Tuning a nanobody against a RelE/ParE family toxin

The target is a type II toxin-antitoxin system toxin of the RelE/ParE family, from Acidobacteriota. The site spans helices and a neighbouring strand, where aromatic and aliphatic side chains lie among glutamates and basic residues. That poses a chemical problem: a binder has to cover the greasy patches without stranding a charge or crowding a helix.

Target sequence: MAYRVKISARAERDLMEIYEHIRAEESERAKNWYFGLGETILSLHNMPGRCPTAPENRKLRQLLYGNKPNVYRLIFRITRKSSHVDVLHIRHGARSQFRISDIK

Starting binder, a nanobody (VHH): QVKLEESGGGLVQAGGSLRLSCAASGRTSSIFEMGWFRQTPGKERELVAAIFWSIGVTHYADSVKGRFTISRDNAKSTVYLQMNSLKPEDTAVYYCAARSTDPVAWYWGPGTQVTVSS

Predicted starting complex, target first:
Amino acid sequence: MAYRVKISARAERDLMEIYEHIRAEESERAKNWYFGLGETILSLHNMPGRCPTAPENRKLRQLLYGNKPNVYRLIFRITRKSSHVDVLHIRHGARSQFRISDIK
Amino acid sequence: QVKLEESGGGLVQAGGSLRLSCAASGRTSSIFEMGWFRQTPGKERELVAAIFWSIGVTHYADSVKGRFTISRDNAKSTVYLQMNSLKPEDTAVYYCAARSTDPVAWYWGPGTQVTVSS
């Protein structure tokens, strides 16, 4: 069964910050990469349980996107009862662990 | 369901301009991105331009970069493709497409013919 993909307000802000950080308006390669991030987010509609759990919280999962040194972690929650995925954060792989208090 | 309707296609001389429009209706609140694809007979559809709906980020195929501009009007649930400096190789059927999140699916318009004469 395919899952609905919900993108949290925090994840939308993360997407805007990533766009600005990579200076995508100045590079077609950066824009192509950013488009691929969007496709990767939507891929979670299919078998999201394939993704490993996040080290910070075993109730959350992560999906990696990108190439070194710019690898990002898509942090999401699966709700099987209602068949949806909540994308909660999109963080650079080198960053510190997020805090549980950052999740509403 | 999302329903898409294109307009603005036609015949134009090389170097000319056209503006395509695509109006979305139905469950437009679930749209994640919209864009334009084009297809010539015997070839696969190719992406021309796309825009992420909520944040407005755009992407273009190399072949149209600098000549085509995608834009949106969220209030009208409509995307536009401004096509300038048209070349005969731009001749194709242009399809509006939308990718939704609920359900995750592609929706396609019926297509509009663009013909660029020498």

Every structure and effect described here comes from computation, not from experiment. Residues are numbered sequentially along each chain, without an antibody numbering scheme. Each design is made from the best one so far, called the parent, and compared with it. Mutations are always in the binder.

Design 1. The mutations are E33→L in CDR1 and V104→L in CDR3. In the parent, E33 rests against the target's F35 and lies near the like charge of its E39, while V104 touches the target's V5 and H45. If both are applied, predicted binding goes down. The variant has no reliable pose, so there are no new contacts to read, and neither leucine can be singled out. The starting binder remains the parent.

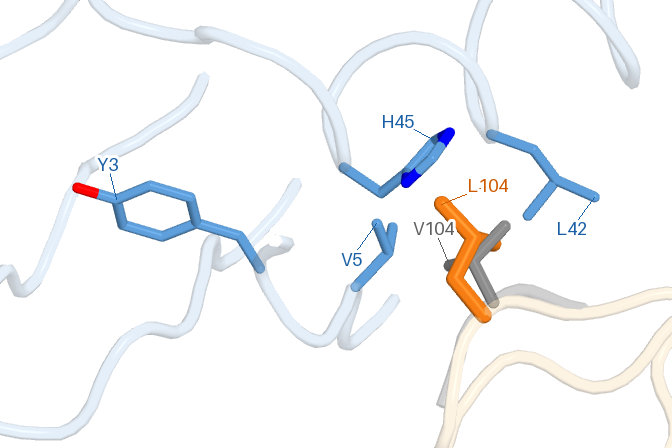
V104→L, with the variant laid onto the parent's pose, showing the old side chain in gray, the new one in orange and the target's Y3, V5, L42 and H45 in blue. Throughout, dashed lines are the polar contacts of just the one model drawn; the text counts only contacts that most of the models share.

Design 2. This design pairs F52→L in CDR2 with R99→A in CDR3. F52 lies against the target's Y34, F35 and G38, and R99 forms a salt bridge with the target's E39 while touching its L42. Grafting the pair onto the parent loosens its predicted grip, and it is set aside. The complex cannot be modelled with confidence. Losing the aromatic ring, the salt bridge or both could account for that.

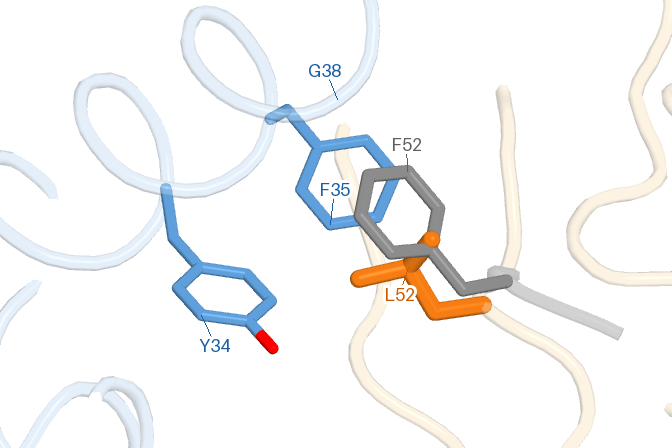
F52→L beside the target's Y34, F35 and G38.

Design 3. The single mutation is D102→T in CDR3, where the aspartate leans on the target's R4 and makes a salt bridge with it. According to the prediction, this makes the binder worse at holding the target, so D102 stays. No dependable pose emerges. Threonine has no charge to offer an arginine, which suggests that the ion pair helps anchor the starting arrangement.

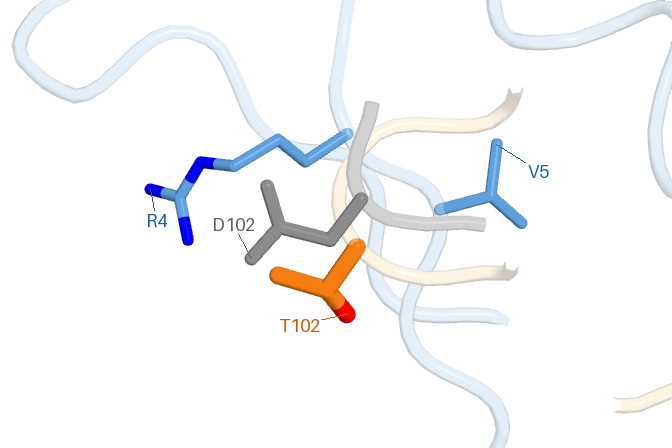
D102→T, laid onto the parent's pose, near the target's R4 and V5.

Design 4. Two CDR2 positions change, I55→Y and V57→A. I55 contacts the target's M16 and Y34, and V57 contacts its Y19 and Y34. I'd call the pair a predicted loser for binding, and the parent is unchanged. The variant's placement is uncertain. Tyrosine might crowd this hydrophobic patch, or alanine might leave it underfilled, but the two effects cannot be separated.

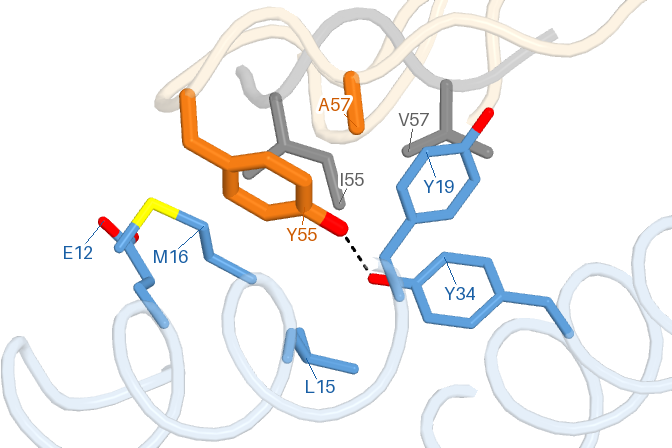
I55→Y and V57→A among the target's E12, L15, M16, Y19 and Y34.

Design 5. Here the mutations are E33→Y and V57→P. The glutamate sits against the target's F35 and close to its E39, and the valine against its Y19 and Y34. Compared with the parent, the pair produces much tighter predicted binding, and this design becomes the new parent. Y33 keeps the contact with F35, and also touches and hydrogen-bonds to E39. P57 meets the same two tyrosines as valine did. Relief of charge repulsion could contribute, as could proline, whose ring restricts the backbone and stacks well on aromatics. This comparison cannot divide the credit.

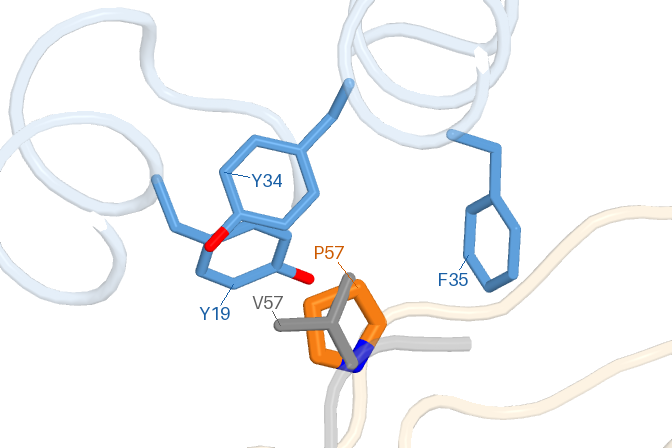
V57→P with the target's Y19, Y34 and F35.

Design 6. The mutation is A50→F in CDR2, where the alanine's methyl group touches the target's F35. If it is applied, predicted binding goes up, and F50 is carried forward along with Y33 and P57. The new side chain has the same partner, F35. The likely gain is in how well that partner is covered, since a phenyl ring offers far more nonpolar surface than a methyl group.

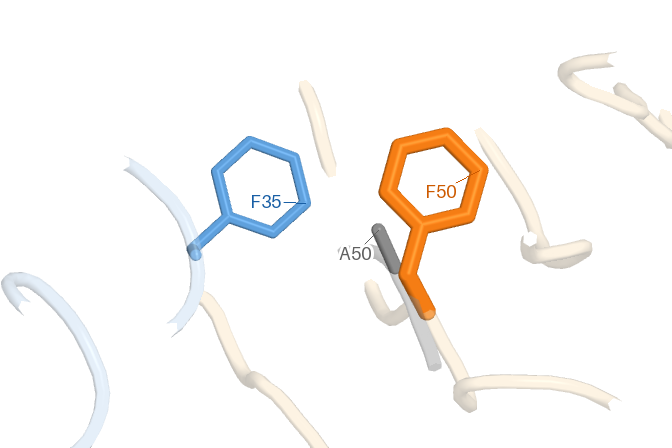
A50→F next to the target's F35.

Design 7. Next comes Y33→D. The tyrosine lies against the target's F35 and E39 and hydrogen-bonds to the latter. Grafting aspartate onto the parent improves its predicted grip, giving a new parent with D33, F50 and P57. D33 itself makes no consistent contact with the target, and the pose shifts. The binder's framework residue L47 now reaches the target's K31 and F35, and the binder's W53 reaches the target's I7. In exchange, the binder's F32 leaves the target's G38, its I55 leaves the target's M16, and its T101 gives up a backbone hydrogen bond to the target's V5. A short side chain may make room for this different seating. The result also warns against concluding that position 33 simply dislikes acids.

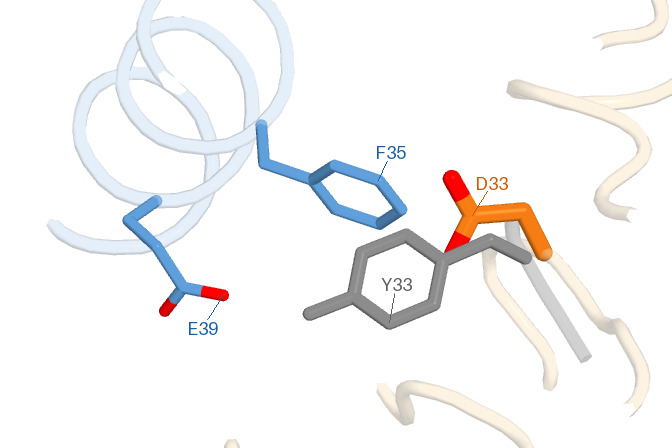
Y33→D near the target's F35 and E39.

Design 8. The mutation F50→A restores the original residue where the parent's ring meets the target's F35. According to the prediction, it makes the binder much worse at holding the target, so F50 stays. Alanine still touches F35, but the pose moves. The binder's L47 loses the target's K31 and F35, and its W53 loses a hydrogen bond to the target's Y34. Contacts from the starting pose return, including the backbone bond from the binder's T101 to the target's V5. The large ring appears to support the newer seating.

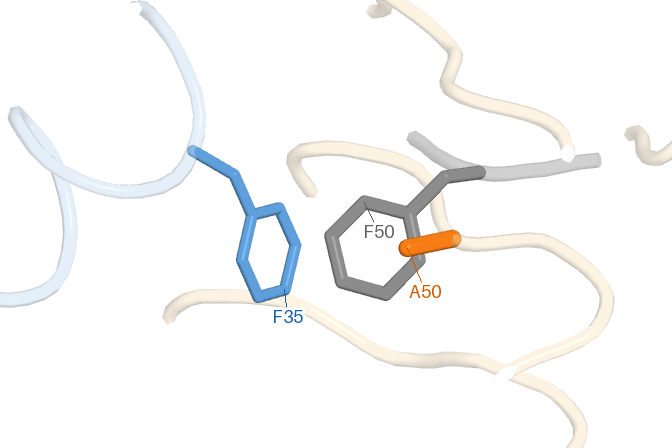
F50→A beside the target's F35.

Design 9. Another original residue comes back with P57→V. In the parent, the proline nestles against the target's M16, Y19 and Y34. I'd call this a heavy loser for predicted binding, and proline is retained. Valine keeps M16 and Y19 but misses Y34. The pose shifts too, parting the binder's W53 from the target's I7 and L15, and its L47 from the target's K31. This design isolates position 57 and shows that proline matters in the present parent, probably by shaping CDR2 to fit the target's tyrosines.

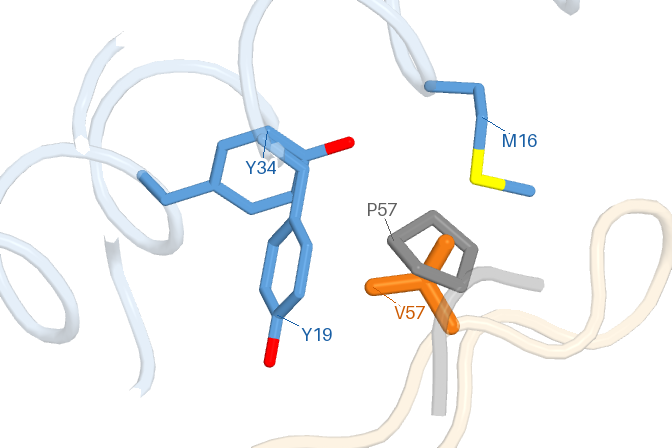
P57→V with the target's M16, Y19 and Y34.

Design 10. This design combines F50→T and F52→L. Both rings contact the target's F35, and F52 also contacts its Y34. Compared with the parent, the pair produces much looser predicted binding and is dropped. T50 still touches F35, while L52 keeps only Y34. The pose changes, and again the binder's W53 loses the target's I7 and L15 and its L47 loses the target's K31. Smaller side chains probably cannot fill out the aromatic cluster, though the share due to each is unknown.

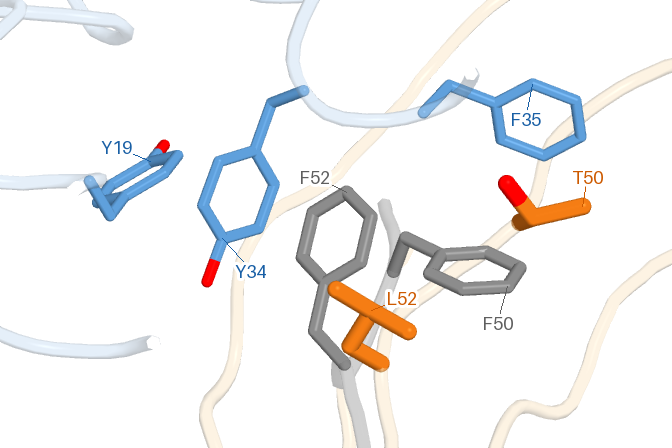
F50→T and F52→L facing the target's Y19, Y34 and F35.

Design 11. The mutations are I55→L and T58→S, both in CDR2. I55 only grazes the target's E12, and T58 makes a backbone hydrogen bond to its Y19. If both are applied, predicted binding goes down sharply, so the parent stands. L55 brushes the target's E12 and M16, and S58 keeps the hydrogen bond. The contacts do not explain the drop. Both mutations remove a β-branched side chain, which might relax the loop's shape, but that is conjecture.

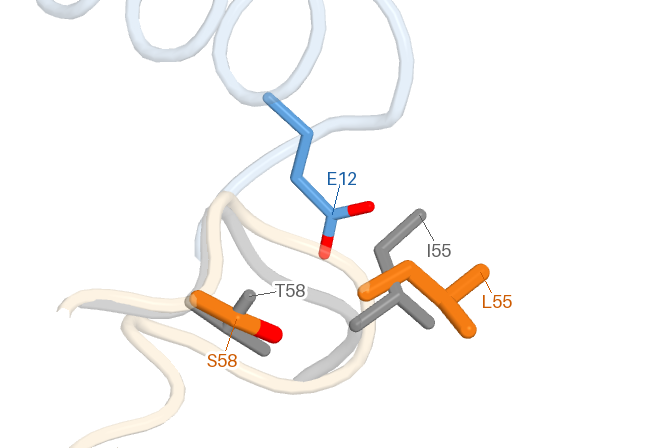
I55→L and T58→S, with the target's E12.

Design 12. The mutation V104→I adds one carbon to a CDR3 side chain that rests on the target's L42 and H45. Grafting it onto the parent loosens the predicted grip, and valine is kept. Isoleucine has the same two partners, and the binder's D102 gains a contact with H45. Nothing in these contacts accounts for the loss, although valine may already fill the available space.

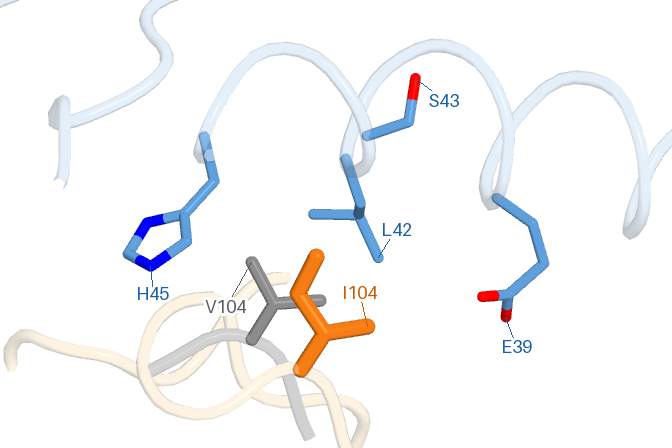
V104→I near the target's E39, L42, S43 and H45.

Design 13. Two CDR3 neighbours change, S100→L and T101→R. The serine makes only glancing contact with the target's L42, while the threonine sits against it. According to the prediction, the pair makes the binder much worse at holding the target, and it is not kept. No trustworthy pose is found. Both replacements are bulkier, and one puts a charge beside a leucine, so either could disturb the loop's fit.

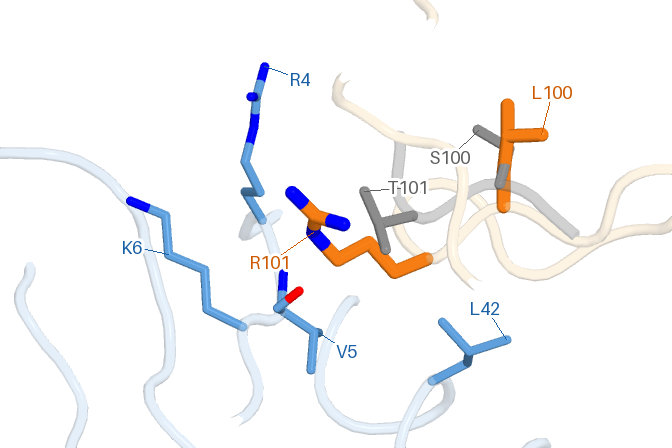
S100→L and T101→R, laid onto the parent's pose, near the target's R4, V5, K6 and L42.

Design 14. The mutation is F52→V, at the ring that contacts the target's Y34 and F35. I'd call it a major loser for predicted binding, so F52 stays. Valine scarcely reaches Y34 and no longer touches F35. As the pose shifts, the binder's W53 loses the target's I7 and L15, and its L47 loses the target's K31. With only one position changed, the loss can be traced to it. A side chain with the reach of phenylalanine seems necessary to span both target rings, which also fits the two designs containing L52.

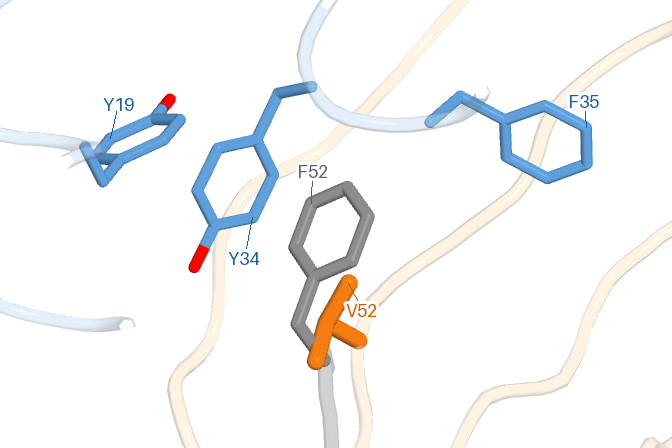
F52→V beside the target's Y19, Y34 and F35.

Design 15. The mutation is P103→Y, at a CDR3 proline with no lasting contact to the target. Compared with the parent, it produces looser predicted binding, and proline remains. The tyrosine just skims the target's H45. Meanwhile the binder's V104 loses the target's L42, and its R99 trades packing against the target's F35 for its G38. The proline probably contributes indirectly, by holding its neighbours in place.

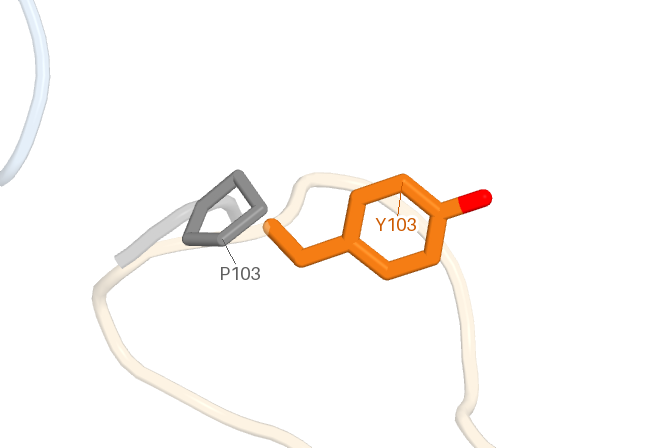
P103→Y, with the parent laid onto the new pose and no target residue close enough to be drawn.

Design 16. The mutation is R99→Y. The arginine forms a salt bridge with the target's E39, hydrogen-bonds to the backbone of its F35, and lies along its F35 and L42. If tyrosine is substituted, predicted binding goes down steeply, so R99 stays. The variant cannot be placed with confidence. Arginine offers a nonpolar stem and a charged, hydrogen-bonding tip, a combination that neither tyrosine nor the alanine in design 2 is likely to replace.

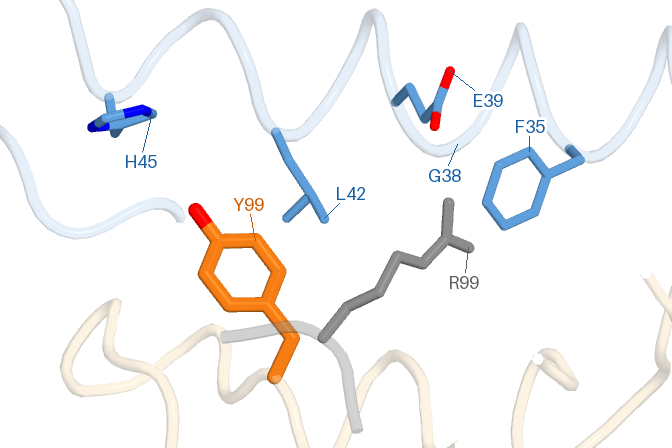
R99→Y among the target's F35, G38, E39, L42 and H45.

The best binder overall is design 7, which differs from the start by E33→D, A50→F and V57→P. It is predicted to bind far better than the starting nanobody, and its interface is modelled with confidence.

Final sequence: QVKLEESGGGLVQAGGSLRLSCAASGRTSSIFDMGWFRQTPGKERELVAFIFWSIGPTHYADSVKGRFTISRDNAKSTVYLQMNSLKPEDTAVYYCAARSTDPVAWYWGPGTQVTVSS

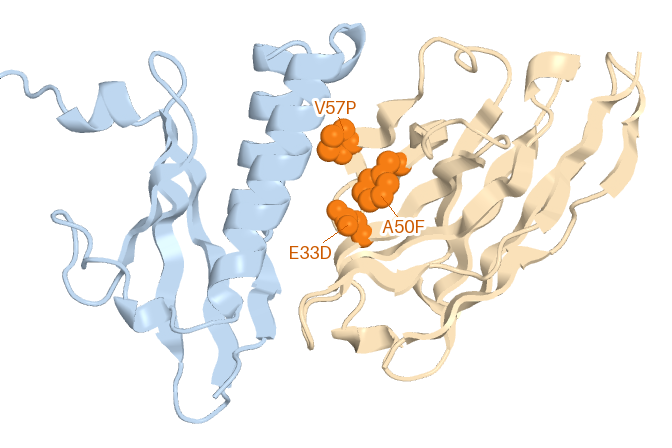
The whole final complex, with the target in pale blue, the binder in pale orange and the side chains that differ from the start as orange spheres.

What the predictions favor against this target is, first, thorough coverage of its Y34 and F35. That calls for large aromatic rings at binder positions 50 and 52, joined in the model by L47, W53 and W106. Binder position 57 favors proline, set against the target's M16, Y19 and Y34. Position 99 favors arginine, which pairs with the target's E39, and position 33 does best with a short aspartate that stays clear of the target.

Around that core, the binder's F32 and W53 cover the target's I7, and its compact T101 and V104 suit the surface around the target's L42. The binder's S54 hydrogen-bonds to the target's E12, and its T58 and H59 to the target's Y19. The predictions argue against shrinking the CDR2 rings, removing the charge at 99, adding bulk to CDR3 or replacing the prolines at 57 and 103. Even conservative swaps call for care, as the paired mutations at 55 and 58 show.